Designing an antibody Fv against dodecin

The target is dodecin from Clostridia, with this sequence: MDIEKHLIITGTSETSWKDAITKTITEASKTIDYISGIKILEQRAKIDGNKISEYFVDLDLTFLIDLNRKDDK

The starting Fv, numbered sequentially along each of VH and VL, is: VH: EVQLVQSGAEVKKPGSSVKVSCKASGGTFNDSRLSWVRQAPGQGLEWMGGIWPTVDFPNYAQKFQGRVTITADESTSTAYMELSSLRSEDTAVYYCARQSKELYPGLDSWGQGTLVTVSS VL: NFMLTQPHSVSESPGKTVTISCTRSSGKFRRPLVYWYQQRPGSAPTTVIYRGSYRPSGVPDRFSGSIDSSSNSASLTISGLKTEDEADYYCQSVGKNGLSLVFGGGTKLTVL

Every structure and binding outcome here comes from computer prediction, not from measurement.

1. We begin with VH Asp56Glu and VL Leu99Phe, and predicted binding is improved. In CDR-H2, Glu56 keeps a backbone hydrogen bond to target Lys18 but loses the salt bridge that aspartate makes. In CDR-L3, Phe99 rests against target Ser29, as leucine does. Elsewhere, VL Gly98 gains a backbone hydrogen bond with target Asp33, while VH Trp52 loses target Ile35. These contacts do not clearly explain the gain. Both edits carry forward into the reference, our best design so far.

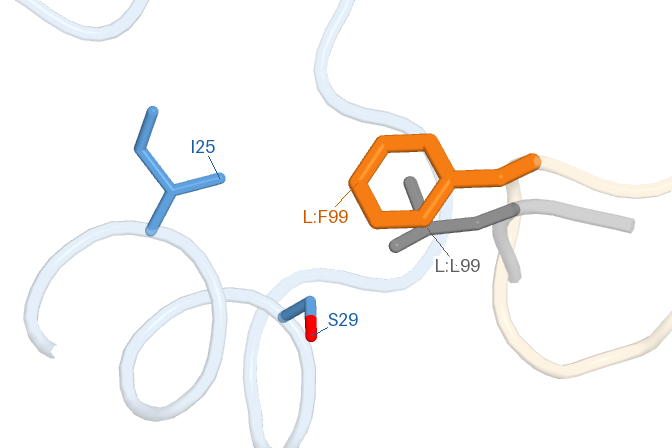
VL Leu99Phe is shown near target Ile25 and Ser29, with the old side chain gray, the new one orange and target residues blue. The close-ups each come from a single predicted structure, whose polar contacts are dashed; a bond that most other predictions lack is treated as absent in the text.

2. With VH Val55Leu, the modelled interface deteriorates. Val55, in CDR-H2, sits against a hydrophobic cluster of target Ile21, Ile38 and Ile40. The leucine variant cannot be placed reliably, so we have no new contacts to read. Since leucine is also hydrophobic, the likely issue is fit: this spot may prefer a shorter, beta-branched side chain. We keep valine.

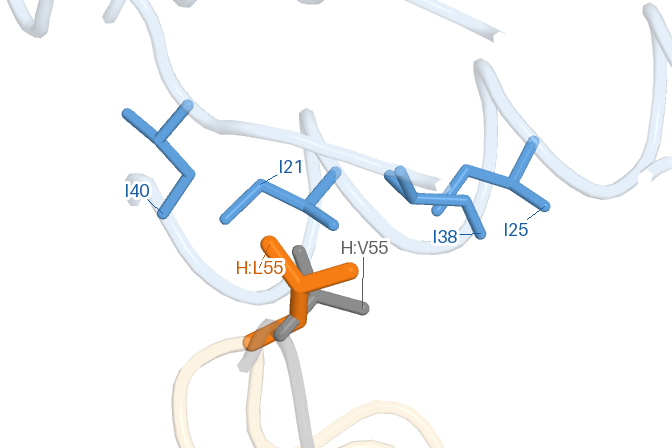
VH Val55Leu is shown with target Ile21, Ile25, Ile38 and Ile40.

3. Next comes VH Trp52His, also in CDR-H2, and predicted binding is greatly reduced. Tryptophan lies along the target strand at Ser36, Gly37 and Ile38, whereas histidine yields no dependable model of the complex. A smaller, more polar ring plausibly covers this stretch poorly. The reference stands.

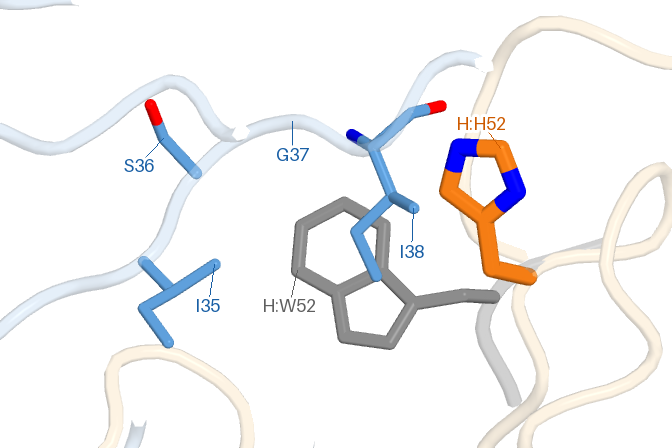
VH Trp52His is shown beside target Ile35 through Ile38.

4. Pairing VH Trp52Ile with VH Pro105Asp makes the modelled interface deteriorate sharply. The first edit takes the aromatic ring off the target strand. The second puts a charge in CDR-H3, where proline only grazes target Leu67. Either could be costly, but the variant's placement is too uncertain to show how, and neither edit is kept.

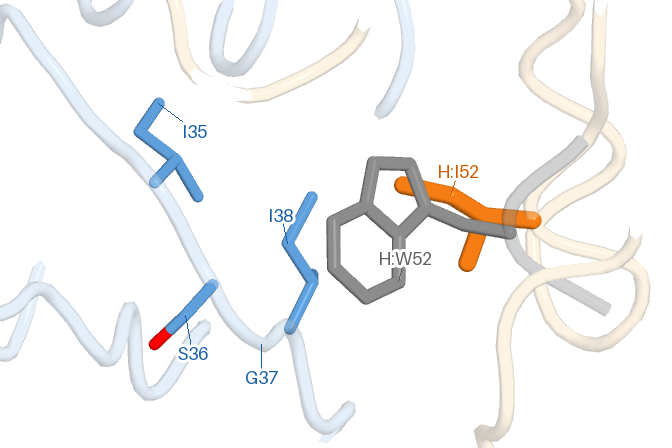
VH Trp52Ile is shown with target Ile35, Ser36, Gly37 and Ile38.

5. This trial combines VH Val55Tyr and VL Arg30Phe, and predicted binding is reduced. In the reference, Arg30 in CDR-L1 just brushes target Tyr34, Asp66 and Arg69. No trustworthy arrangement emerges for the variant. Tyrosine may crowd the target's isoleucine cluster, which would agree with the leucine result, but we cannot separate the two edits. Both are dropped.

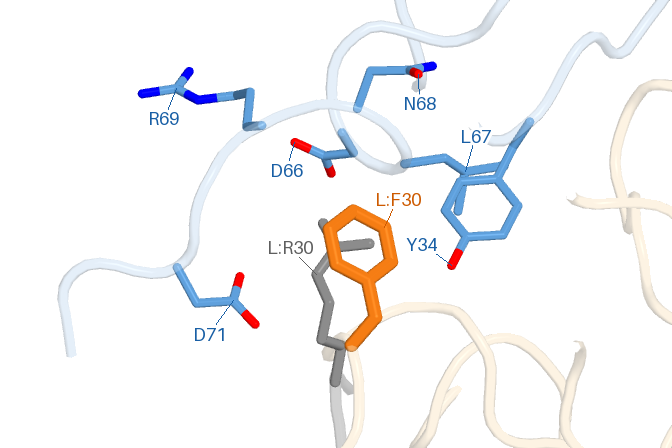
VL Arg30Phe, with the variant laid onto the earlier design's pose, is shown near target Tyr34, Asp66, Leu67 and Arg69.

6. With VH Trp52Met and VL Val94Ala, the modelled interface deteriorates. Of tryptophan's three target partners, methionine retains only Ile38. In CDR-L3, alanine gives up valine's contact with target Tyr34, and the bond between VL Gly98 and target Asp33 also disappears. Thinner packing at both sites is a reasonable explanation. The reference stays as it is.

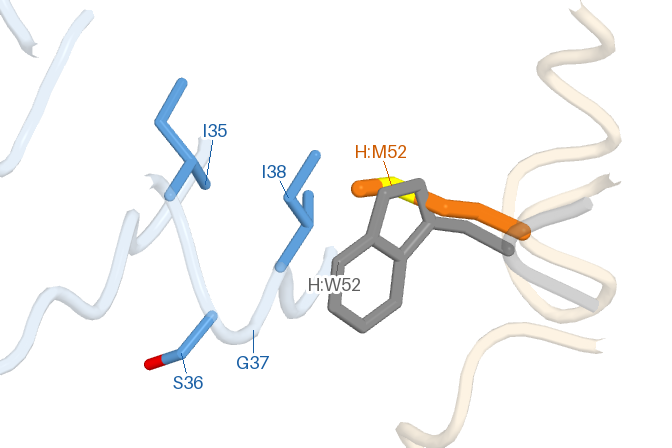
VH Trp52Met is shown alongside target Ile35 through Ile38.

7. Now we take VH Trp52Phe with VH Phe57Tyr, and predicted binding is improved. Phe52 covers target Ser36, Gly37 and Ile38 and also reaches Ile35. Tyr57 preserves the ring's packing on the target helix at Thr22 and Ile25, and adds a hydrogen bond to Thr26. Nearby, VH Asp31 gains contact with target Gly37 and Ile38, and VH Thr54 bonds to the Ile38 backbone, although VL Gly98 loses its bond to target Asp33. Keeping two aromatic faces while adding a hydroxyl seems to suit this surface, though neither edit can take sole credit. This becomes the reference.

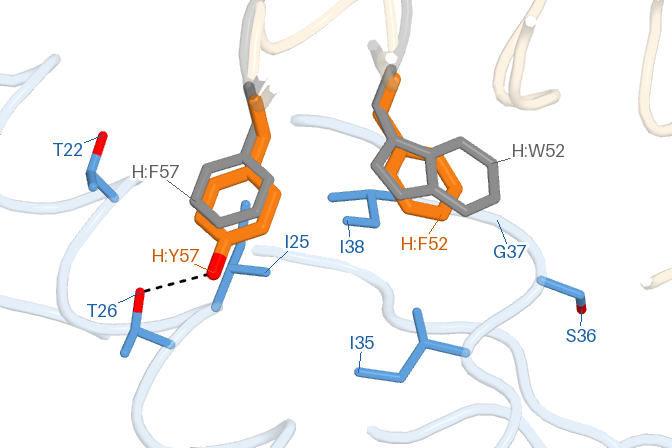
VH Trp52Phe and VH Phe57Tyr are shown with target Thr22, Ile25, Thr26 and Ile35 through Ile38.

8. When VH Phe52Trp is combined with VL Arg30His, predicted binding is reduced. Tryptophan meets the same four target residues as phenylalanine, but VH Thr54 loses its backbone partner. VL Arg30 has a hydrogen bond to target Tyr34 and lies against Tyr34 and the like-charged Lys70; histidine touches target Arg69 instead, while VL Arg31 picks up Tyr34. The lost hydrogen bonds may matter, and either edit could be responsible. We keep neither.

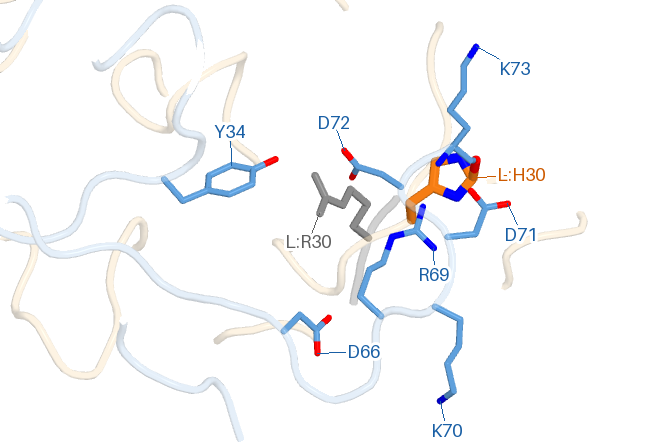
VL Arg30His is shown with target Tyr34, Asp66 and Arg69 through Lys73.

9. The edits here are VH Asp31Ser and VL Gly98Trp, and the modelled interface deteriorates. Asp31, in CDR-H1, touches target Gly37 and Ile38 and pairs backbone to backbone with Ile38; serine holds no consistent contact. Trp98 does far more than glycine, bonding to the target Asp33 backbone and contacting Asp33, Tyr34 and Leu64. Yet VH Tyr104 and VL Leu33 both lose their packing on target Tyr34, and VH Phe52 loses Gly37. The new contacts apparently fail to make up for the old, and the reference stands.

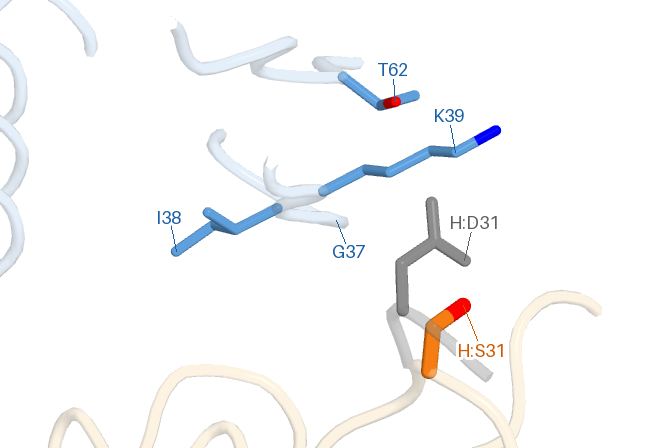
VH Asp31Ser is shown near target Gly37, Ile38, Lys39 and Thr62.

10. With VH Pro105Leu alone, the modelled interface improves. Proline has no lasting target contact in the reference, whereas leucine reaches target Tyr34 and Ser36. Its neighbour, VH Tyr104, trades a hydrogen bond to the target Ile35 backbone for bonds to the Tyr34 and Leu64 backbones, and gains contact with Phe63. VH Thr54 loses its bond to target Ile38, and VH Asp31 its contact with Gly37. Leucine probably fills unused space, and removing proline may also let CDR-H3 settle differently. Leu105 joins the reference.

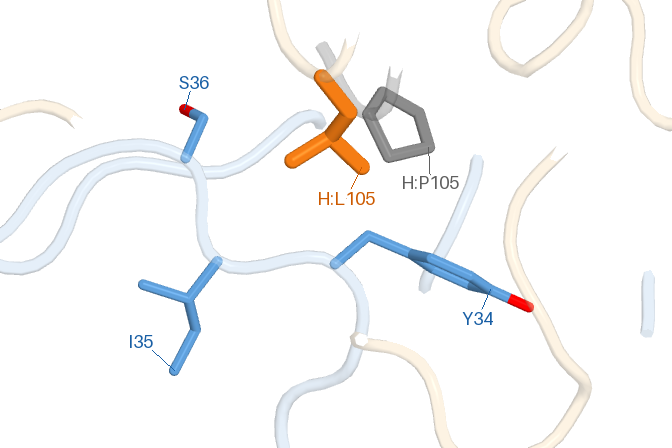
VH Pro105Leu is shown beside target Tyr34, Ile35 and Ser36.

11. VL Arg30Asp reverses a charge, and predicted binding is reduced. In the current reference, arginine lies against target Leu67 and hydrogen-bonds to the backbones of Asp66, Leu67 and Asp72. Aspartate makes no stable contact, presumably because its short, acidic side chain cannot donate those bonds. VH Tyr104 also loses some contacts, and a salt bridge that the reference now has between VH Glu56 and target Lys18 disappears. Arginine stays.

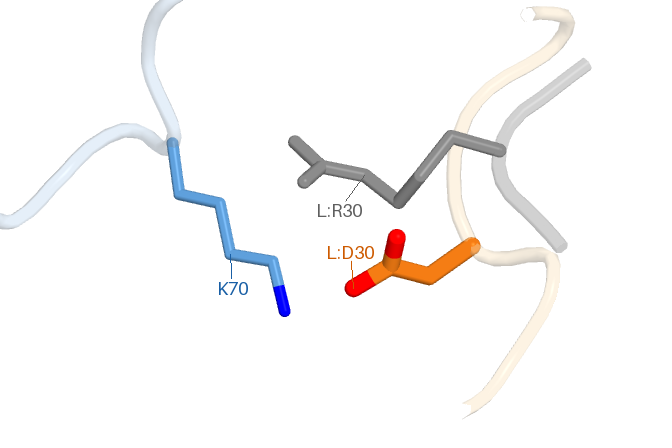
VL Arg30Asp, with the old binder laid onto the new pose, is shown near target Lys70.

12. For VH Tyr57Phe together with VH Tyr104Gln, the modelled interface deteriorates. Phe57 still sits on the target helix but lacks the hydroxyl for bonding to Thr26. Tyr104 contacts target Tyr34, Ser36, Phe63, Leu64 and Leu67; glutamine retains only Leu64 and neither backbone hydrogen bond. VL Arg30 also loses its hold on target Asp66 and Leu67, while gaining Arg69. Both edits plausibly contribute, and we keep both tyrosines.

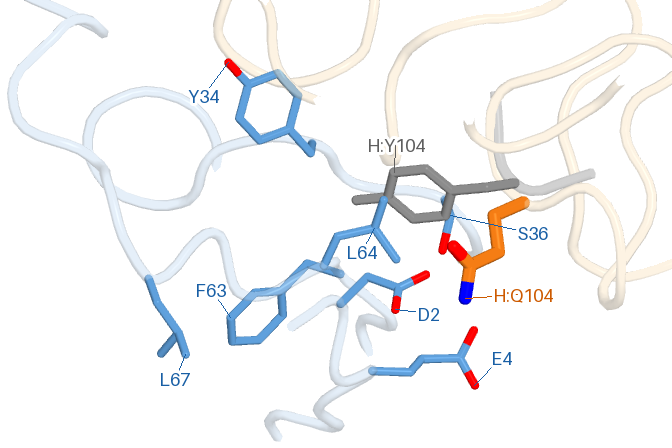
VH Tyr104Gln is shown among target residues including Tyr34, Ser36, Phe63, Leu64 and Leu67.

13. At the same positions we try VH Tyr57Asn and VH Tyr104Ile, and predicted binding is greatly reduced. The prediction settles on no reliable complex. Unlike the previous pair, this one removes both aromatic rings, so lost packing against the target helix and around target Leu64 is a possible cause. The reference is retained.

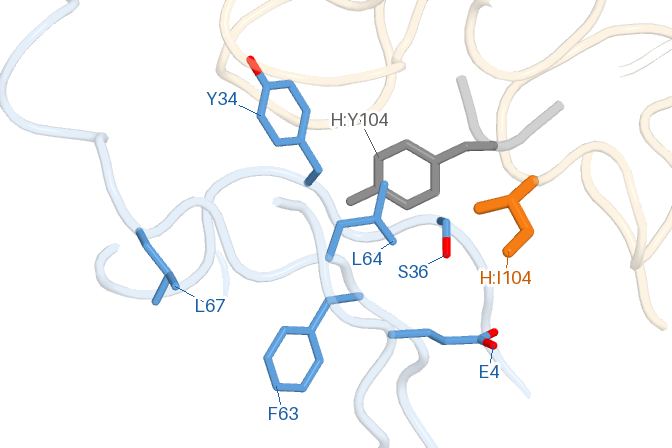
VH Tyr104Ile is shown with target Glu4, Tyr34, Ser36, Phe63, Leu64 and Leu67.

14. The single edit VL Val94Met leaves predicted binding reduced. Methionine touches target Tyr34 just as valine does, but the binder shifts. VH Glu56 loses its salt bridge to target Lys18 and VH Tyr104 its bond to the Tyr34 backbone, while other contacts appear, including a salt bridge from VH Lys101 to target Glu4. The longer side chain may nudge the Fv into a less favorable position. Valine stays.

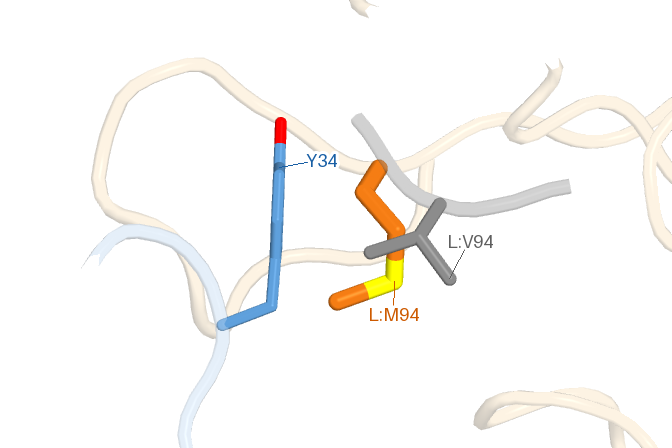
VL Val94Met is shown beside target Tyr34.

15. With VH Val55Thr and VH Glu56Gly, the modelled interface deteriorates severely. In the reference, Val55 nestles among target Ile21, Ile25, Ile38 and Ile40, and Glu56 pairs with target Lys18. The variant has no dependable placement. Threonine would bring a hydroxyl into a hydrophobic cluster, while glycine removes the charge and may loosen the loop, but their shares are unknown. Neither is kept.

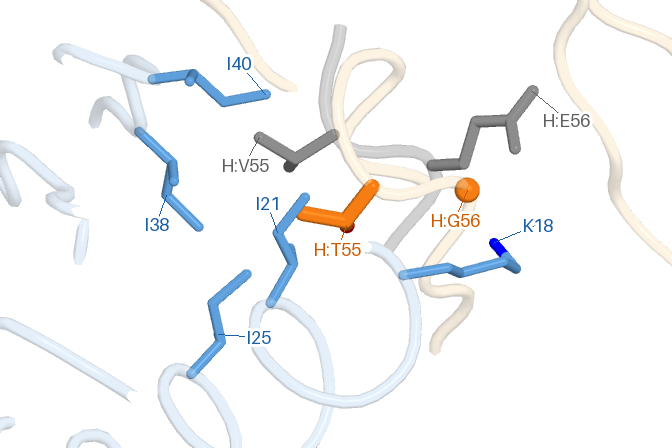
VH Val55Thr and VH Glu56Gly, with the variant laid onto the earlier design's pose, are shown with target Lys18, Ile21, Ile25, Ile38 and Ile40.

The best design overall comes from trial 10, with a confidently modelled interface and predicted binding greatly improved over the start. It carries VH Trp52Phe, Asp56Glu, Phe57Tyr and Pro105Leu, plus VL Leu99Phe.

Its sequence is: VH: EVQLVQSGAEVKKPGSSVKVSCKASGGTFNDSRLSWVRQAPGQGLEWMGGIFPTVEYPNYAQKFQGRVTITADESTSTAYMELSSLRSEDTAVYYCARQSKELYLGLDSWGQGTLVTVSS VL: NFMLTQPHSVSESPGKTVTISCTRSSGKFRRPLVYWYQQRPGSAPTTVIYRGSYRPSGVPDRFSGSIDSSSNSASLTISGLKTEDEADYYCQSVGKNGFSLVFGGGTKLTVL

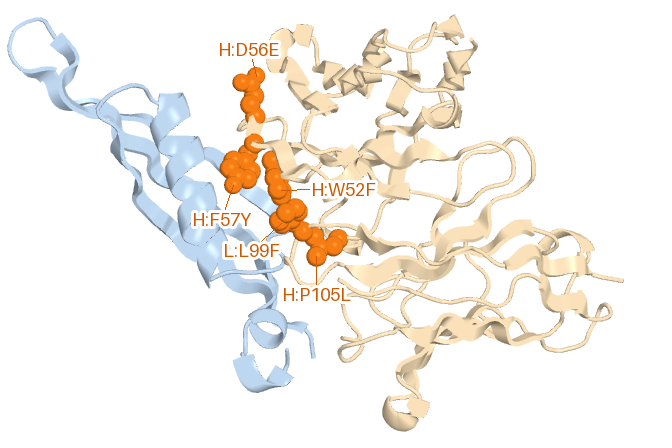
The whole final complex is shown with the target pale blue, the binder pale orange and the side chains that differ from the start as orange spheres.

So what does this target want? In CDR-H2, the predictions favor a hydrophobic aromatic at VH 52 over target Ile35 through Ile38, and a compact valine at VH 55 in the target's isoleucine cluster. They also favor an acid at VH 56 near target Lys18 and tyrosine at VH 57 against the helix, though these choices, like phenylalanine over tryptophan at VH 52, rest on paired edits.

Around target Tyr34, the favored set is tyrosine at VH 104 for packing and hydrogen bonding, leucine at VH 105 and valine at VL 94. VH Asp31 and VL Arg30 add hydrogen bonds to the target backbone.

The predictions argue against a small polar ring at VH 52, longer side chains at VH 55 or VL 94, an acid at VL 30, and removing the tyrosines at VH 57 and 104 together. Extra bulk appears to pay where there is room to fill, as at VH 105, and to cost where a small side chain already fits.